Biochemist: The target is molybdenum cofactor guanylyltransferase from Opacimonas viscosa: MMHITGVVLAGGKSQRMGQNKAYLQRFDQSMLDFTVALLTATGIDRVVINTNQPHPLHYQRIADIHPDCGPLAGIHAAMHTYIGQTDALLCMPIDMPCMQVQWLQNLLNQGKRTRRFVHVANHPLPLFVPCTDSIFMDLTERVTSAQGLGVQQFVQAHGADLITLDVDDAWTNTNTPDQWERALEKISG

The starting design is an 86-residue minibinder: HRSPRRYRRERRAFYRRLRRLERKFTPDSGDIDEAYEKALAVYRSLRRERRRRRFSRDQRALVDAFLKILRAKLRRLERLRREEQQ

In silico complex, binder last:
Amino acid sequence: MMHITGVVLAGGKSQRMGQNKAYLQRFDQSMLDFTVALLTATGIDRVVINTNQPHPLHYQRIADIHPDCGPLAGIHAAMHTYIGQTDALLCMPIDMPCMQVQWLQNLLNQGKRTRRFVHVANHPLPLFVPCTDSIFMDLTERVTSAQGLGVQQFVQAHGADLITLDVDDAWTNTNTPDQWERALEKISG
Amino acid sequence: HRSPRRYRRERRAFYRRLRRLERKFTPDSGDIDEAYEKALAVYRSLRRERRRRRFSRDQRALVDAFLKILRAKLRRLERLRREEQQ
Repeated sequence: MMHITGVVLAGGKSQRMGQNKAYLQRFDQSMLDFTVALLTATGIDRVVINTNQPHPLHYQRIADIHPDCGPLAGIHAAMHTYIGQTDALLCMPIDMPCMQVQWLQNLLNQGKRTRRFVHVANHPLPLFVPCTDSIFMDLTERVTSAQGLGVQQFVQAHGADLITLDVDDAWTNTNTPDQWERALEKISG
Repeated sequence: HRSPRRYRRERRAFYRRLRRLERKFTPDSGDIDEAYEKALAVYRSLRRERRRRRFSRDQRALVDAFLKILRAKLRRLERLRREEQQ
């Protein structure tokens, strides 16, 4: 049985929203709670929050070991913590208020079959990340040297299964307050 | 002060060395005792080198990551050995 750890990438510094995206309210629920709930609904039993902010949360938190390395910093910190205990990570950003469980399940099912990186074409996150020795060593080298820090560049170095689907609102990122309001309108209608 | 080109070449060579060690202890059969002994030999050798040799910050991070992999593999193989002997 393949063990999967869910990782919520909540450590990014997004100044465009004027606040921490993890605490944006999606109806009666924070984006952090929503994202954890999505990952839990896929059957993942370990969900961890990657953030550098010390909050009194009831979730397990993992801070970056090598800060200022973008999303790879969080992916590395989670893999460093759980190498030998988990077979893969499902890494989920917090800026996708329209995401649905069935899409995450599709990524998981493909990754379990092939044990390769999996993401939707042109959307490097959410990302299924195999926890192999070679991937961990490469990731460690990148975050310690601060070189080759693009998620797409990292994935391409190891190869990925790309899911090609018609664009769905589920893959909408919200980077500005206007995008956020439009996304909420879509899911409330 | 190293030149950036020499630094990158030395870093890449060190990374490749660790990758070669990884392949040496990857089991290709069900012989748990052989896999354990190979992994343990590599672990002991690298740990000794880590203590005696001064590594750069980048090299130390890579060595520590590799030692972490080796410890995880040794724990798994130790479990399998105990199960096989029971």

Where do they meet?

Structural biologist: Binder helices 1 and 3 lie against the target's helical stretch from Asp133 to Ser145, with helix 3 also reaching target His80 and Ile83. Nothing is measured in a lab: the structures and each mutation's effect are a model's predictions.

Biochemist: What does F66R do in round one?

Structural biologist: It is predicted to be very harmful. Binder Phe66, on helix 3, rests against target Met137, and with arginine the model cannot place the binder reliably. A charge probably suits that nonpolar contact poorly. The starting design remains the current lead.

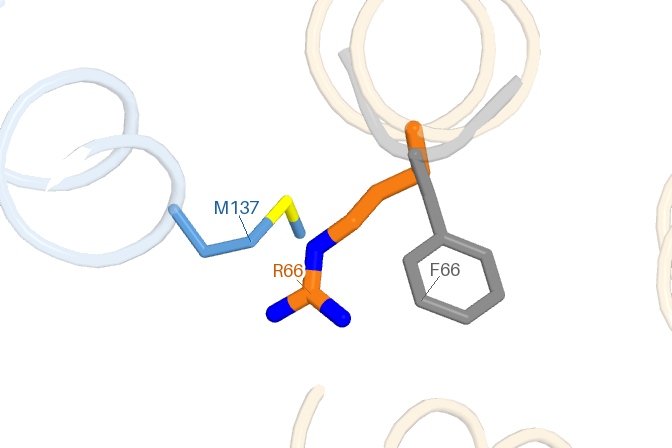
F66R overlaid on the earlier pose near target Met137, with the old side chain gray, the new orange and the target blue. The close-ups each come from a single predicted structure, whose polar contacts are dashed; only those that persist from model to model count as bonds in the text.

Biochemist: And D58G+K68E?

Structural biologist: That variant is less likely to bind, by the model, and is dropped. On helix 3, Gly58 loses the aspartate's contact with target Thr144, while Glu68 only grazes target His80 and Ile83, where lysine packs. Either loss could outweigh binder Arg11's new hydrogen bond to Thr144.

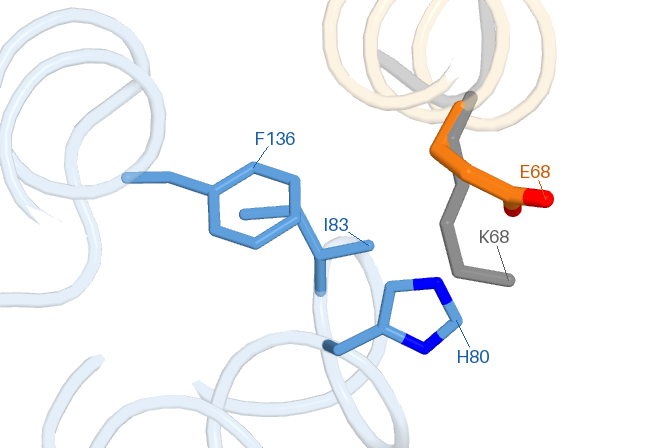
K68E beside target His80, Ile83 and Phe136.

Biochemist: What about Y15H+A72I?

Structural biologist: The pair is predicted to be helpful and becomes the current lead. On helix 1, Tyr15 lies across target Met137, Asp138 and Glu141, whereas histidine concentrates on Glu141, adding a hydrogen bond. On helix 3, Ile72 packs against target loop residues Ile83 and Gly84, which alanine hardly reaches. This round alone cannot divide the credit.

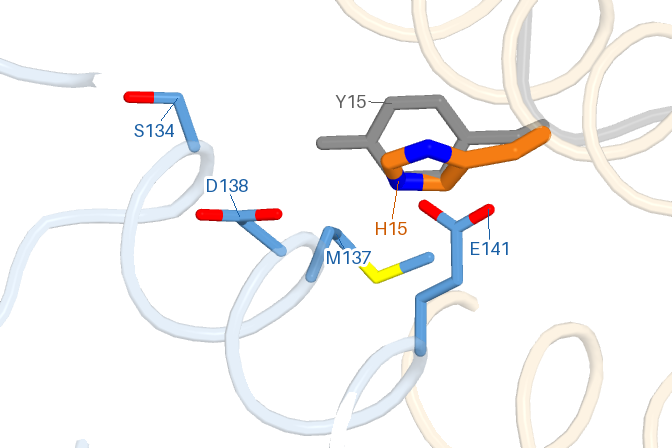
Y15H with target Met137, Asp138 and Glu141.

Biochemist: How does R11K+D58T fare?

Structural biologist: By the model, it is more likely to bind, so both carry forward. Binder Lys11 keeps arginine's salt bridge to target Glu141 but leaves Ser145. Where binder Asp58 simply touches target Thr144, threonine hydrogen-bonds to its side chain and backbone and also meets Glu141. Binder Arg57 now contacts Thr144 too. Threonine's short hydroxyl-bearing side chain seems well suited, though its effect is not isolated.

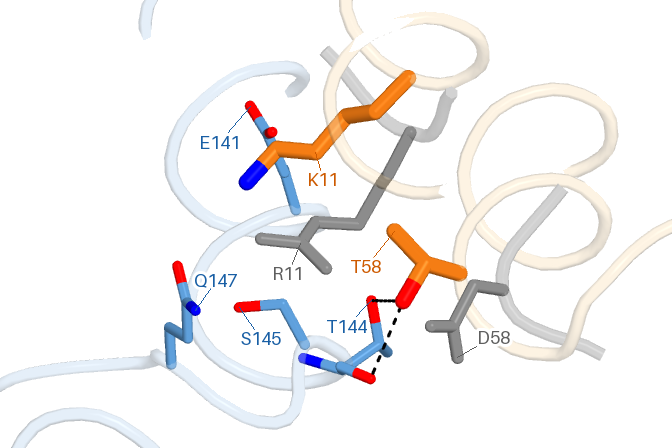
R11K+D58T near target Glu141, Thr144 and Ser145.

Biochemist: What happens with E22L?

Structural biologist: It is predicted to be harmless, without a gain, so the current lead stays. Leucine on helix 1 replaces a like-charge approach to target Asp133 with packing, while binder Arg57 loses its packing against target Thr144. That repulsion may cost little.

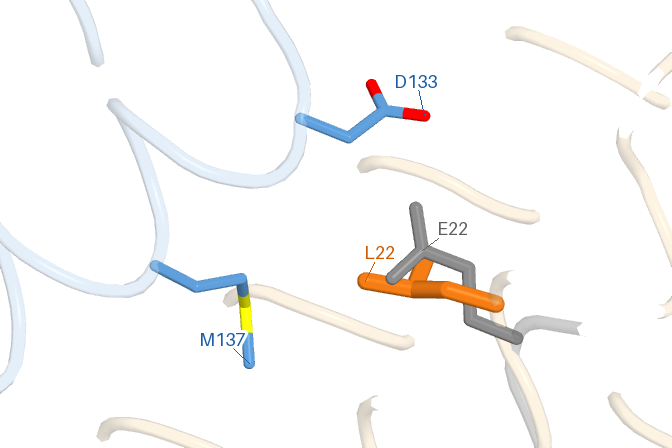
E22L beside target Asp133 and Met137.

Biochemist: And the reversal, H15Y?

Structural biologist: Also harmless in the prediction, and His15 stays. Tyrosine gives up the hydrogen bond to target Glu141 and only brushes Met137 and Asp138. That suggests A72I supplies the earlier gain, although the background has since changed.

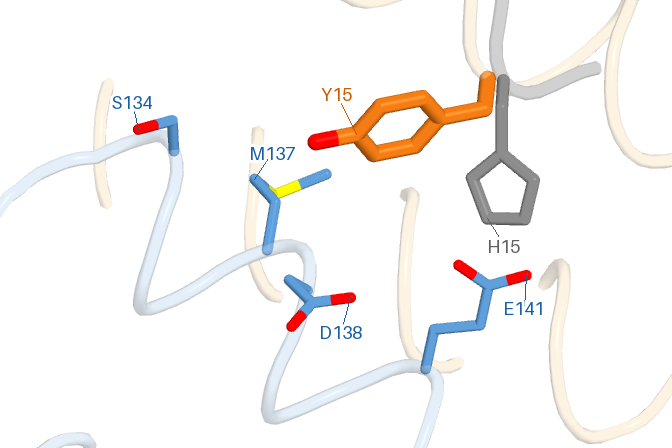
H15Y with target Met137, Asp138 and Glu141.

Biochemist: What comes of Y7N+A65F?

Structural biologist: It is far less likely to bind, by the model, and is discarded. No dependable complex emerges. In the current lead, Tyr7 on helix 1 has no consistent target contact, while Ala65 on helix 3 sits against target Phe136 and Thr140. I suspect phenylalanine is too bulky there, but Y7N may contribute.

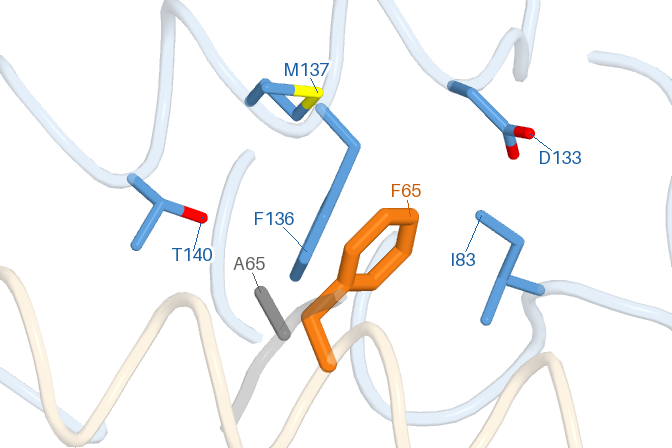
A65F among target Phe136, Met137 and Thr140.

Biochemist: What about R12H?

Structural biologist: It is predicted to be harmless and is not kept. Neither side chain at this helix 1 position engages the target steadily here.

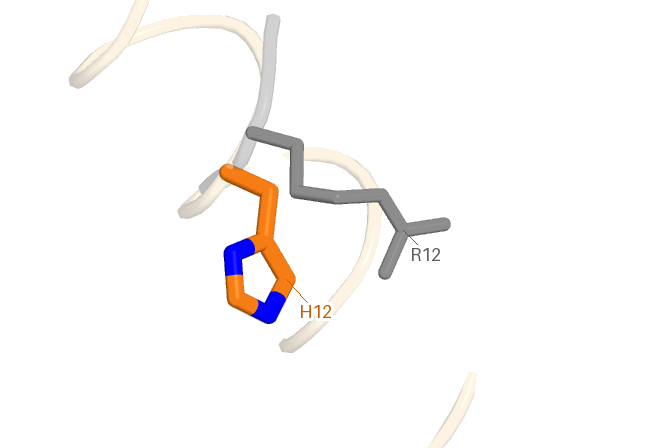
R12H, with no target residue close enough to draw.

Biochemist: And R57L+I69K?

Structural biologist: The prediction is very harmful, so neither is kept. The binder's placement becomes uncertain. In the current lead, Arg57 on helix 3 hydrogen-bonds to the backbone of target Thr144, and binder Ile69 nestles against target Asp133, Phe136 and Met137. Burying lysine's charge in that largely nonpolar patch is a plausible cause, though losing arginine could matter too.

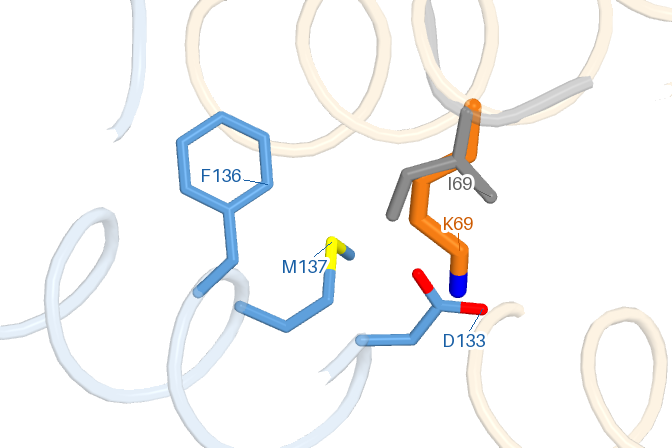
I69K with target Asp133, Phe136 and Met137.

Biochemist: How does F66M do?

Structural biologist: By the model, it is about as likely to bind, and Phe66 stays. Methionine preserves the contact with target Met137, and binder Lys68 gains a hydrogen bond to the backbone of target His80. Staying nonpolar probably explains why it does better than arginine.

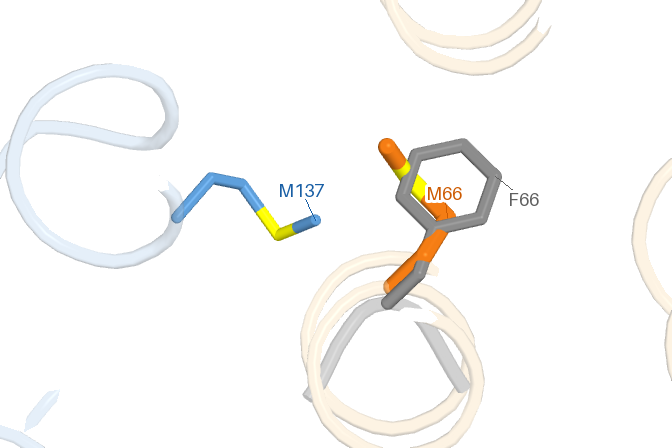
F66M beside target Met137.

Biochemist: What does R76K change?

Structural biologist: It is predicted to be harmless, leaving the current lead in place. Arg76 on helix 3 hydrogen-bonds to the backbone of target Gly84, and lysine makes no lasting contact, so that bond looks dispensable.

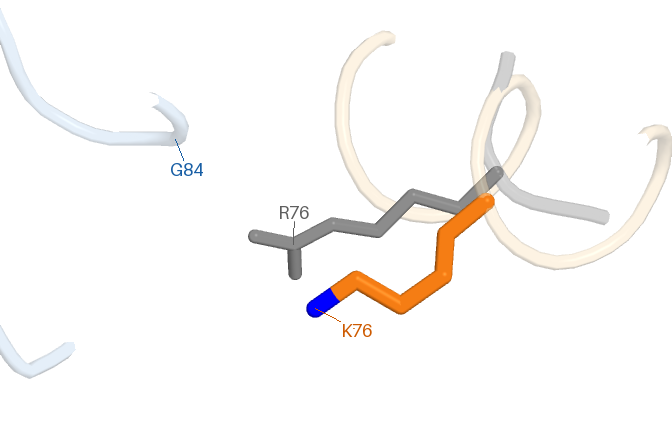
R76K near target Gly84.

Biochemist: And K11E+I69L?

Structural biologist: Together they are predicted to be harmless, but are not adopted. Binder position 11 loses its salt bridge to target Glu141, as does binder Lys73 to target Asp133. Leu69 keeps isoleucine's partners and adds target Ile83. Either those bridges matter little or the extra packing compensates.

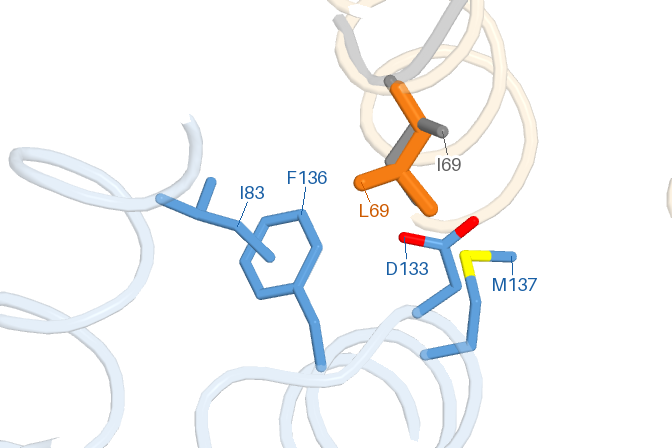
I69L among target Ile83, Asp133, Phe136 and Met137.

Biochemist: What about A65K+F66N?

Structural biologist: The model makes it much less likely to bind, and it is set aside. It has no trustworthy docked arrangement. Nonpolar binder residues facing target Phe136, Thr140 and Met137 become charged or polar, probably spoiling the packing, though their separate effects are unknown.

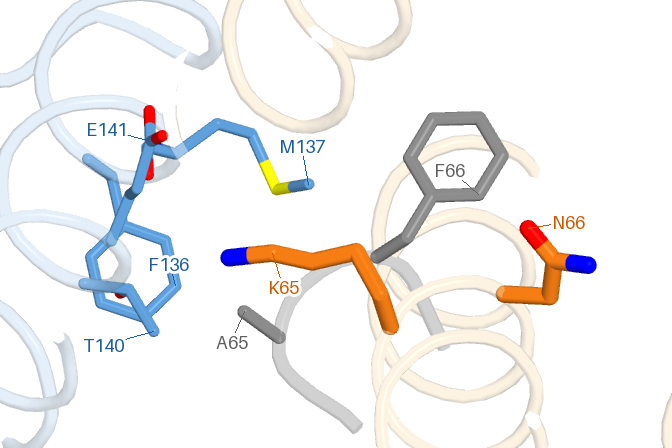
A65K+F66N overlaid on the earlier pose, with target Phe136, Met137 and Thr140.

Biochemist: How about R57K?

Structural biologist: Harmless, by the model, and Arg57 stays. Lysine loses the backbone hydrogen bond to target Thr144 and scarcely reaches that residue. This tolerance points toward I69K as the trouble in R57L+I69K, without proving it.

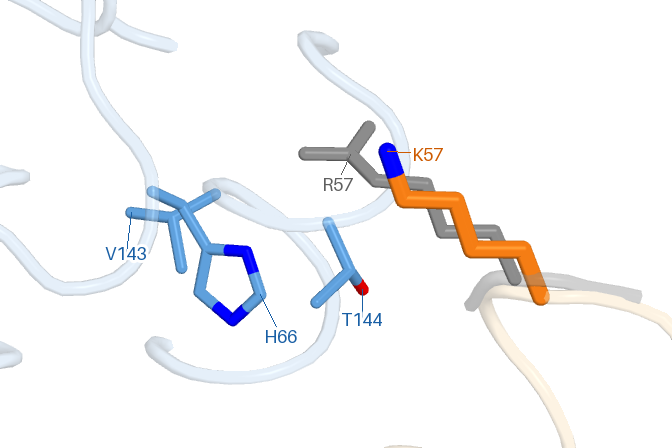
R57K near target His66, Val143 and Thr144.

Biochemist: And L62Q?

Structural biologist: It is predicted to be harmful and is rejected. Leu62 on helix 3 contacts target Met137, Thr140 and Glu141. Glutamine adds a hydrogen bond to the Glu141 backbone but loses Thr140. The bond apparently cannot repay the lost packing and the cost of burying an amide.

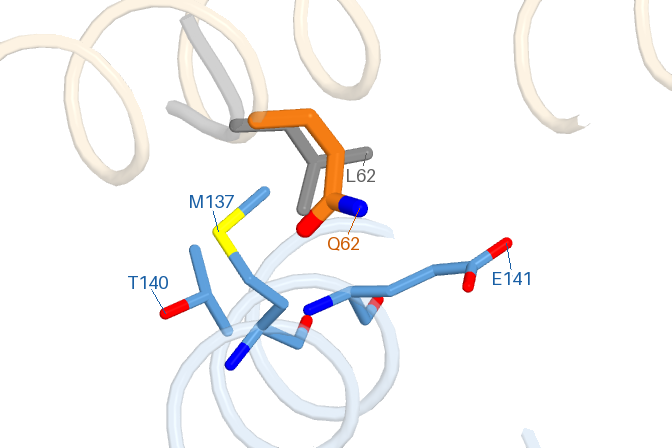
L62Q with target Met137, Thr140 and Glu141.

Biochemist: What does K11A do?

Structural biologist: It is predicted to be helpful and gives the new current lead. Alanine gives up the salt bridge and nearly all contact with target Glu141. Elsewhere on helix 1, Tyr7 now meets target Ser145, and His15 and Leu18 meet target Met137. A small side chain may let the helix settle more snugly.

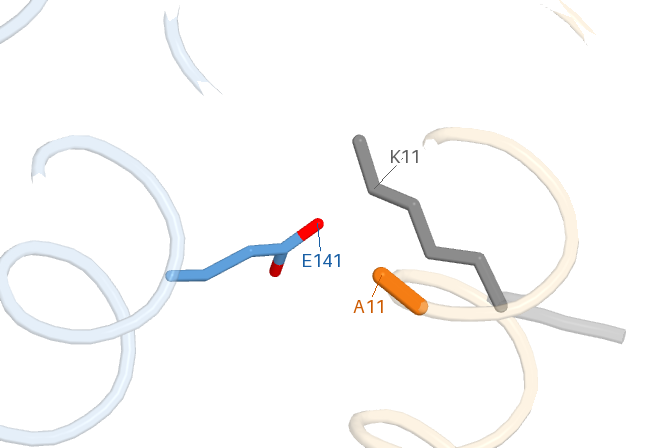
K11A beside target Glu141.

Biochemist: What about K68Y+I72Q?

Structural biologist: That pair is far less likely to bind, by the model, and is dropped. Binder Tyr68 retains target His80, Ile83 and Phe136 and adds a hydrogen bond to the His80 backbone. Binder Gln72, however, loses target Gly84 and only skims Ile83, and binder Thr58 loses a hydrogen bond to target Thr144. Losing isoleucine's nonpolar packing is a reasonable explanation, but tyrosine may share the blame.

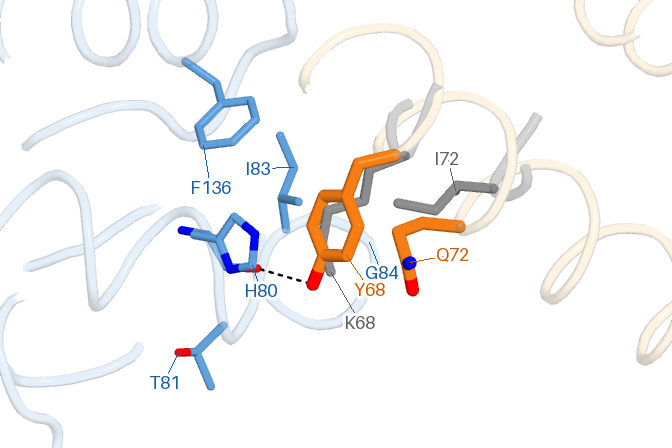
K68Y+I72Q with target His80, Ile83, Gly84 and Phe136.

Biochemist: And F66M on this current lead?

Structural biologist: This time it is predicted to be harmful, so Phe66 stays. Both side chains still touch target Met137, so the contacts do not explain it. Only K11A separates the two backgrounds, suggesting that tolerance of methionine depends on context.

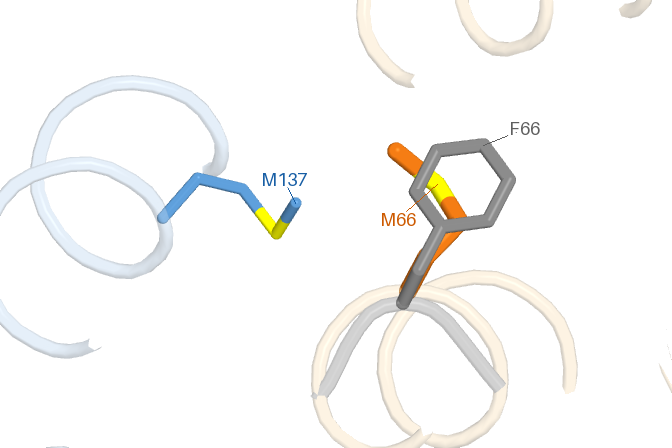
F66M next to target Met137.

Biochemist: Which design comes out best overall?

Structural biologist: The one carrying R11A+Y15H+D58T+A72I relative to the start. By the model, it is far more likely to bind, and its interface is confidently predicted. Its sequence is: HRSPRRYRREARAFHRRLRRLERKFTPDSGDIDEAYEKALAVYRSLRRERRRRRFSRTQRALVDAFLKILRIKLRRLERLRREEQQ

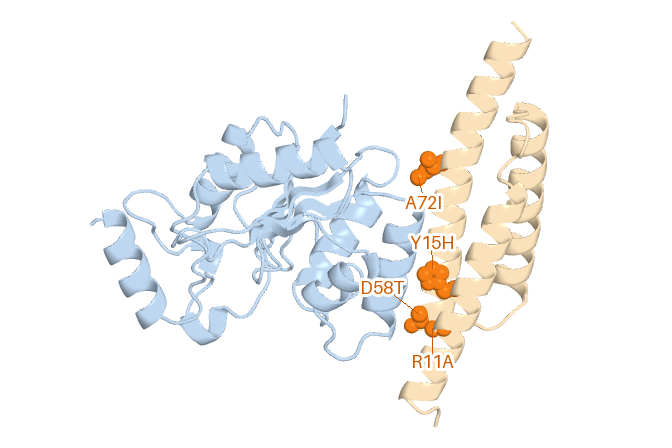
The final complex, with the target pale blue, the binder pale orange and the mutated side chains as orange spheres.

Biochemist: So what does this target want from a binder?

Structural biologist: The predictions favor a nonpolar face on helix 3 against target Phe136, Met137 and Thr140: leucine at 62, a small residue like alanine at 65, phenylalanine at 66, and isoleucine or perhaps leucine at 69. At the flanks, they favor binder Ile72 against target Ile83 and Gly84, and binder Thr58 hydrogen-bonding to target Thr144, though both arrive in paired mutations. Binder Lys68 is worth keeping beside target His80, since both pairs replacing it do worse.

On helix 1, they prefer alanine to lysine at 11, even at the price of a salt bridge. Binder positions 12, 15, 22, 57 and 76 each tolerate the single substitution tried. The predictions argue against charged or polar residues in the central patch, bulk at 65, and trading nonpolar packing for an extra hydrogen bond.